# Antibody contacts with a CheY-like chemotaxis protein

The target is a CheY-like chemotaxis protein from Pigmentiphaga litoralis: MSLTPASSDPVTGLRVLVVDDHMDAAEALGILLEVFGHDVKTSFDGQQAIDTIVAWEPDLVLMDLSLPVVDGYEAGKRVQAHVASHPDFPLPYMAALSGFSGDAERERTAQCGYARHLVKPVGPDQLKAVIAEAARHRDARNASAAG

The starting antibody Fv, numbered sequentially along each chain, is: VH: QVQLQESGPGLVAPSQSLSITCTVSGFSLSKSIINWVRQPPGKGLEWLGMIYDNGNKVYNSALKSRLSISKDNSKSQVFLKMNSLHTDDTARYYCAREIFFVLDYWGQGTTVTVSS VL: DIVLTQSPASLSASVGETVTITCRASGNEWPPSAWYQQKQGKSPQLLVYYTKLLADGVPSRFSGSGSGTQYSLKINSLQPDDFGSYYCQHDDTAITFGGGTKLEIK

All structures and binding effects described here are predicted rather than measured.

## Heavy CDR-H1, CDR-H2 and other loop contacts

Q: In round 1, what does heavy K31->S / heavy S32->Y do?

A: Computed binding holds level, and the starting Fv remains the working design. In CDR-H1, S31 gives up lysine's salt bridge to target D21 but still hydrogen-bonds to and rests against target H22. Heavy Y32 only grazes the target. The bridge seems dispensable in this pairing.

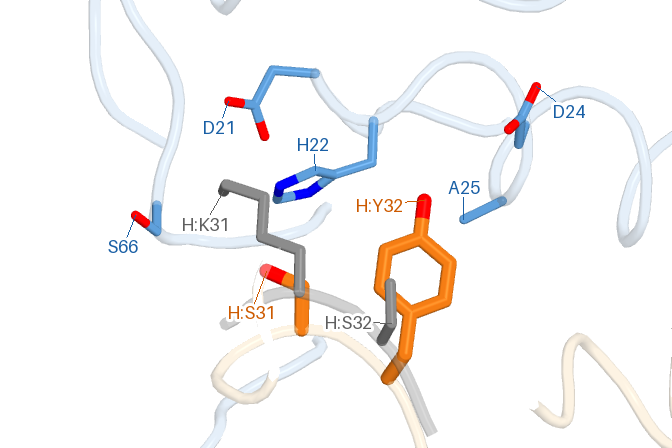
Heavy K31->S / heavy S32->Y, with old side chains gray, new ones orange, and target D21, H22, D24, A25 and S66 blue. These views use one predicted model apiece and draw its polar contacts as dashes; some don't hold up in repeat predictions, and the text doesn't count them.

Q: How does heavy Y52->K / heavy R97->I fare in round 2?

A: Computed binding goes down sharply, and the pair is dropped. Beforehand, heavy Y52 lies against target P121, and heavy R97 in CDR-H3 forms a salt bridge with target D24. The variant cannot be placed reliably, so its contacts are unknown, and either change could be responsible.

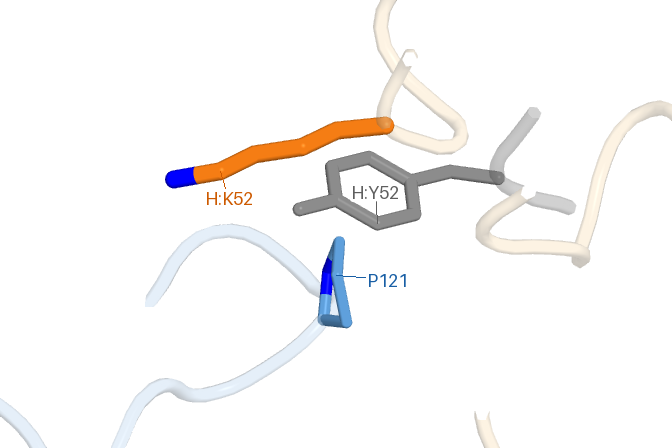
Heavy Y52->K with target P121.

Q: Round 3 tries heavy Y52->H / light Y50->R. What happens?

A: Computed binding falls far below the working design, which is kept. Light Y50 in CDR-L2 originally covers I31 and L32 on a target helix. A charge may suit that hydrophobic patch poorly, but there is no dependable model of the variant, and the heavy change may contribute.

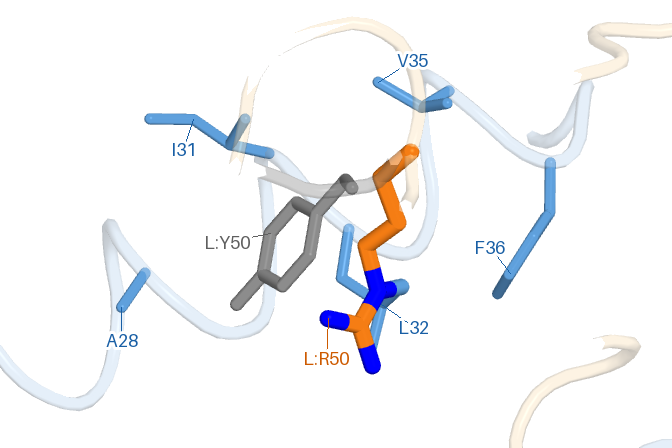
Light Y50->R with target A28, I31, L32, V35 and F36.

Q: What about heavy Y52->V / light Y50->N in round 4?

A: The pair sends computed binding steeply down and is discarded. Smaller side chains replace the rings that meet target P121, I31 and L32. Lost hydrophobic contact is a plausible cause, though no trustworthy complex emerges to show it.

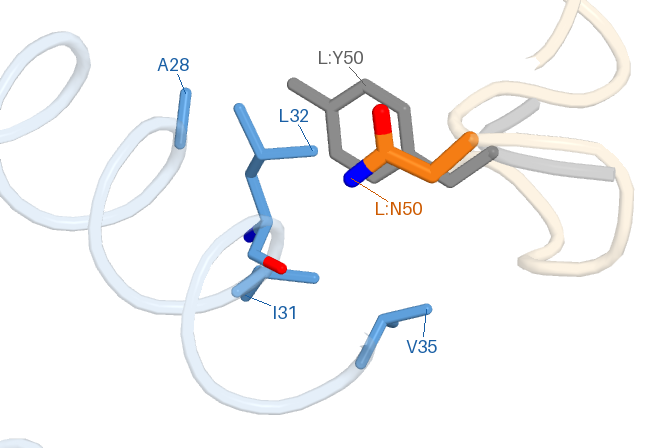
Light Y50->N with target A28, I31, L32 and V35.

## Heavy CDR-H3 and the surrounding loops

Q: Round 5 makes one change, heavy F100->I. What is its effect?

A: Computed binding goes up, and I100 enters the working design. Like phenylalanine, it nestles against target A25, A28 and L29, while the salt bridge from heavy R97 to target D24 disappears. The contacts alone do not explain the gain; a compact, branched side chain may fit this helix face better.

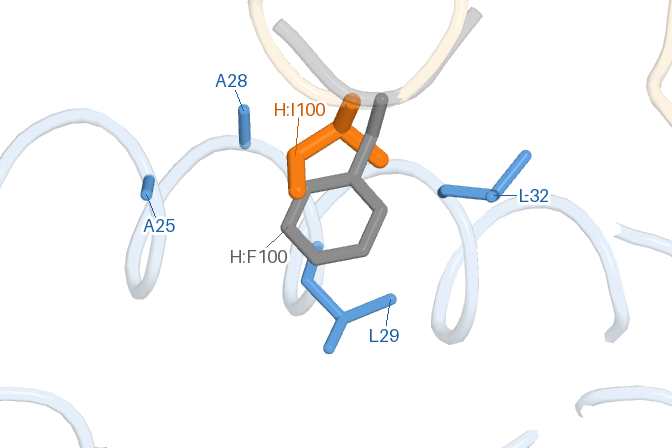
Heavy F100->I with target A25, A28, L29 and L32.

Q: What follows from heavy S32->N / heavy F101->Y in round 6?

A: Computed binding goes up again, and both changes are carried forward. Heavy Y101 keeps the ring's contacts with target L32, G123, P124 and L127 and adds hydrogen bonds to the backbone of target V122 and G123. Heavy N32 just reaches target H22, where serine had no stable contact.

Elsewhere, heavy R97 regains its bridge, heavy D53 loses one to target K120, and heavy I99 leaves target A28. Tyrosine's hydroxyl suits an exposed loop backbone and may explain the gain, but it is not tested alone.

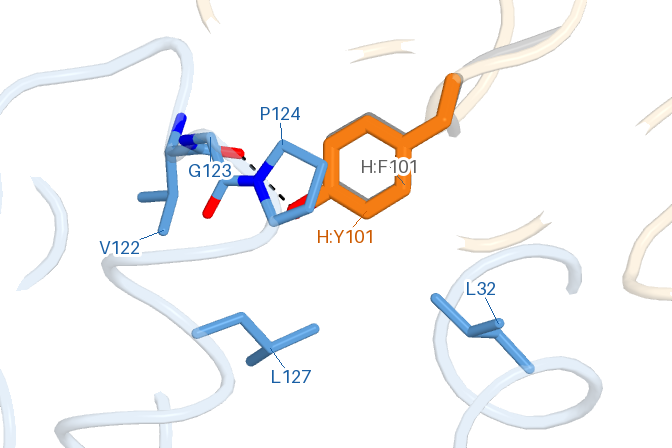
Heavy F101->Y with target L32, V122, G123, P124 and L127.

Q: Where does heavy D53->N / light P32->K lead in round 7?

A: Computed binding drops a long way, so neither change stays. Heavy position 53 only brushes target K120 either way. In CDR-L1, P32 meets target L32 and P124, whereas K32 meets target L32, V35 and F36. The heavy R97 bridge is also lost. Placing a charge among hydrophobic residues, or losing proline's rigidity, could be costly.

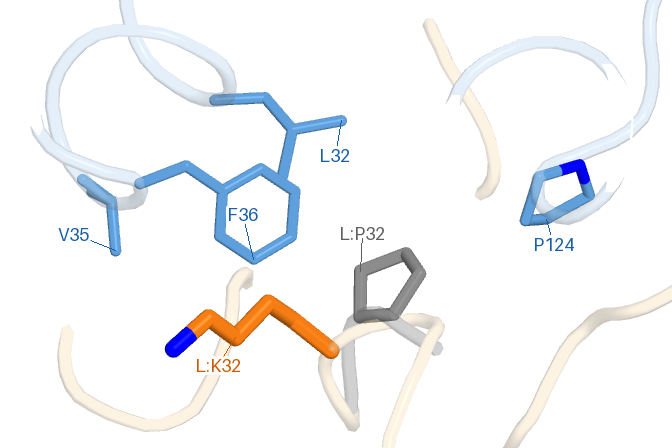
Light P32->K with target L32, V35, F36 and P124.

Q: Round 8 tests heavy N32->Y / heavy Y101->W. How does it compare?

A: Computed binding is about the same, and the working design stands. Heavy Y32 now lies against target H22 and hydrogen-bonds to it and to D24. Heavy W101 preserves the packing and the backbone bond to target V122, but the bond to G123 goes, as does the heavy R97 bridge. Gains and losses may cancel.

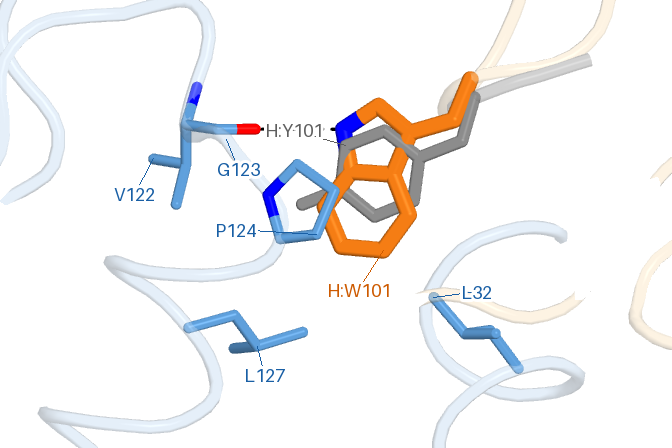
Heavy Y101->W with target L32, V122, G123, P124 and L127.

Q: What does heavy I100->M / light L53->Y do in round 9?

A: Computed binding goes down, and the pair is set aside. Heavy M100 still touches target A25, A28 and L29, while light Y53 adds target I31 to leucine's contact with V35. Heavy N32 and light Y49 gain packing, but heavy K31 loses its backbone hydrogen bond to target H22, and heavy Y101 leaves target L127. Flexible methionine or bulky tyrosine may disturb the fit despite the new contacts.

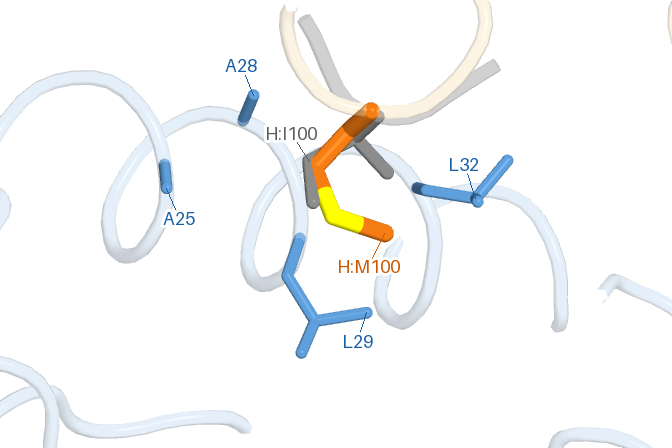
Heavy I100->M with target A25, A28, L29 and L32.

Q: In round 10, what comes of heavy Y101->R / light D91->N?

A: Computed binding goes far down, leaving the working design as it is. The variant's position on the target is uncertain. Light D91 in CDR-L3 only skims target P124 beforehand, so losing the ring and hydrogen bonds of heavy Y101 is the likelier cause, though the changes are not separated.

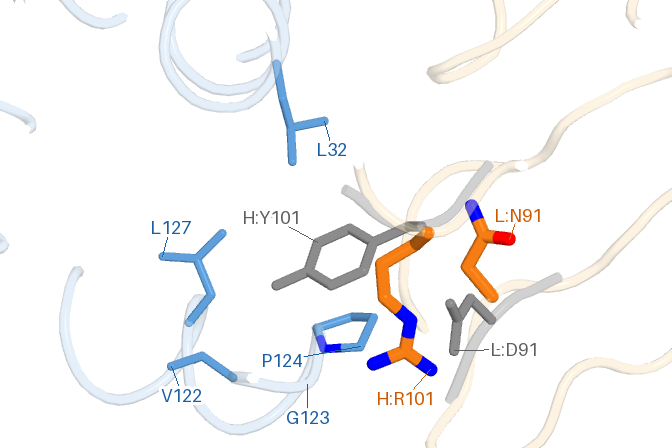
Heavy Y101->R / light D91->N, laid onto the earlier design's pose, with target L32, V122, G123, P124 and L127.

## The light-chain loops and the heavy-chain rim

Q: Round 11 introduces light P31->I / light D91->Y. What results?

A: Computed binding goes up, and both join the working design. Each position moves from a glancing touch to real packing against target P124, whose nonpolar ring suits aliphatic and aromatic neighbours. Light D92 also no longer sits near the like-charged target D125, although heavy Y101 loses target L127. Better burial and less repulsion may both help.

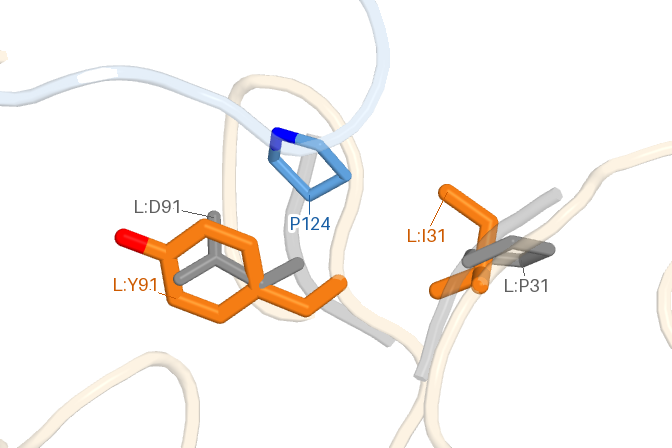
Light P31->I / light D91->Y with target P124.

Q: How does heavy D53->E perform in round 12?

A: Computed binding barely moves, so D53 stays. Aspartate has no lasting target contact here, and the longer glutamate merely grazes target K120 without forming a salt bridge.

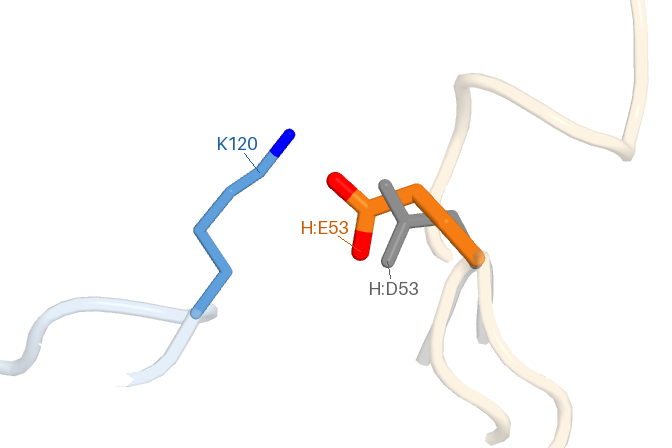
Heavy D53->E with target K120.

Q: What is the effect of light W30->I / light L53->K in round 13?

A: Computed binding goes up, and the working design takes both. Light I30 gives up tryptophan's contacts with target F36, L127 and K128. Light K53 spans target I31 and V35, where leucine meets only V35, and heavy N32 settles against target H22. Lysine's carbon chain may cover the patch while its charge stays in water. The contacts do not explain why losing the tryptophan is tolerated, and neither change can take sole credit.

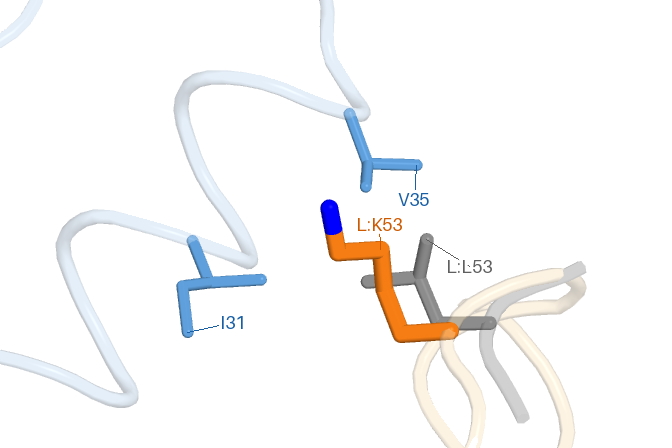
Light L53->K with target I31 and V35.

Q: Round 14 pairs heavy R97->Y / light D92->S. What happens?

A: Computed binding goes down, and neither is kept. Heavy Y97 trades the salt bridge with target D24 for a faint touch on H22, while light position 92 skims target P124 as before. Heavy N32 loses its packing on target H22, though heavy N54 and I99 gain contacts. The missing charge pair may matter, but round 5 improves without it, so arginine might also support the neighbouring loops.

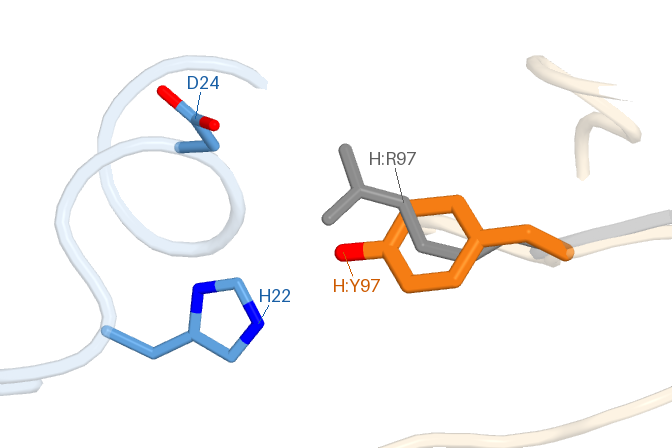
Heavy R97->Y with target H22 and D24.

Q: What does heavy D53->E / heavy N56->Y bring in round 15?

A: Computed binding stays level, and the pair is not adopted. Heavy position 53 loses its slight touch on target K120, and position 56 makes no consistent contact with either side chain. Both seem peripheral.

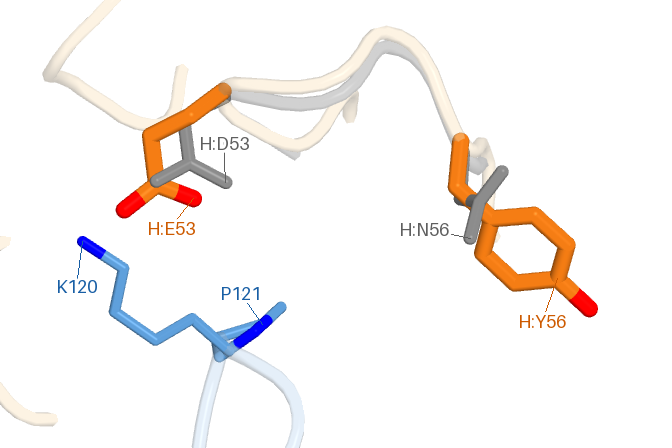
Heavy D53->E / heavy N56->Y with target K120 and P121.

Q: In round 16, how does heavy Y52->A fare?

A: Computed binding is essentially unchanged, and the working design keeps Y52. Alanine still meets target P121, heavy N54 gains a hydrogen bond to the backbone of target K120, and light E29 gains a salt bridge to target K128. The ring appears dispensable here. The losses in rounds 2 to 4 may therefore reflect the partner changes, although those rounds use other replacements in an earlier design.

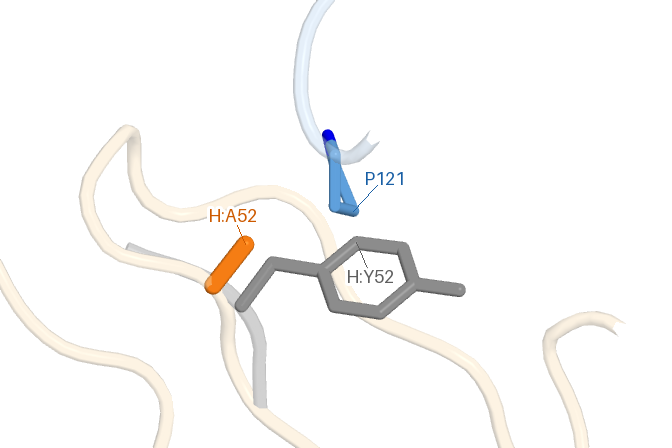
Heavy Y52->A with target P121.

## The whole interface

The best design comes from round 13, with computed binding far above the start. It carries heavy S32->N / F100->I / F101->Y and light W30->I / P31->I / L53->K / D91->Y.

Its sequence is: VH: QVQLQESGPGLVAPSQSLSITCTVSGFSLSKNIINWVRQPPGKGLEWLGMIYDNGNKVYNSALKSRLSISKDNSKSQVFLKMNSLHTDDTARYYCAREIIYVLDYWGQGTTVTVSS VL: DIVLTQSPASLSASVGETVTITCRASGNEIIPSAWYQQKQGKSPQLLVYYTKKLADGVPSRFSGSGSGTQYSLKINSLQPDDFGSYYCQHYDTAITFGGGTKLEIK

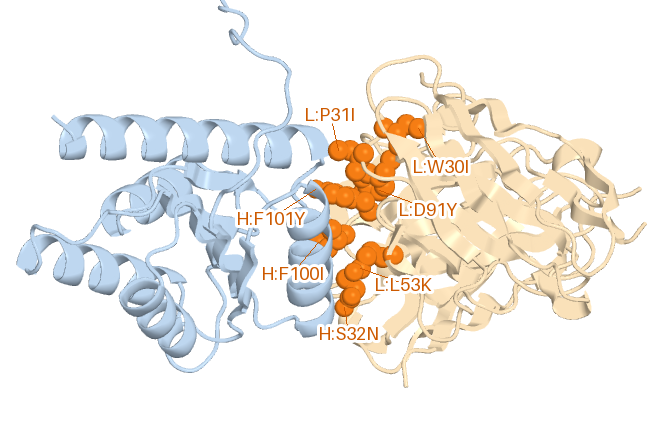
The final complex, with the target pale blue, the binder pale orange and side chains that differ from the start as orange spheres.

The predictions favor a hydrophobic centre built on heavy CDR-H3: a compact, branched residue at 100 against target A25, A28 and L29, and a hydrogen-bonding aromatic at 101 that reaches target L32 and the V122 and G123 backbone. On the light chain, they favor nonpolar surfaces at 31 and 91 around target P124, with P32, Y50 and a long side chain such as lysine at 53 covering the target helix from I31 to F36. At the polar edge, heavy N32 meets target H22 and heavy R97 pairs with target D24.

Heavy positions 52, 53 and 56 tolerate some variation, and light 30 need not be tryptophan. The predictions disfavor a positive charge at heavy 101 or light 32 and the replacement of light Y50 or heavy R97, though each of these cautions rests on paired changes.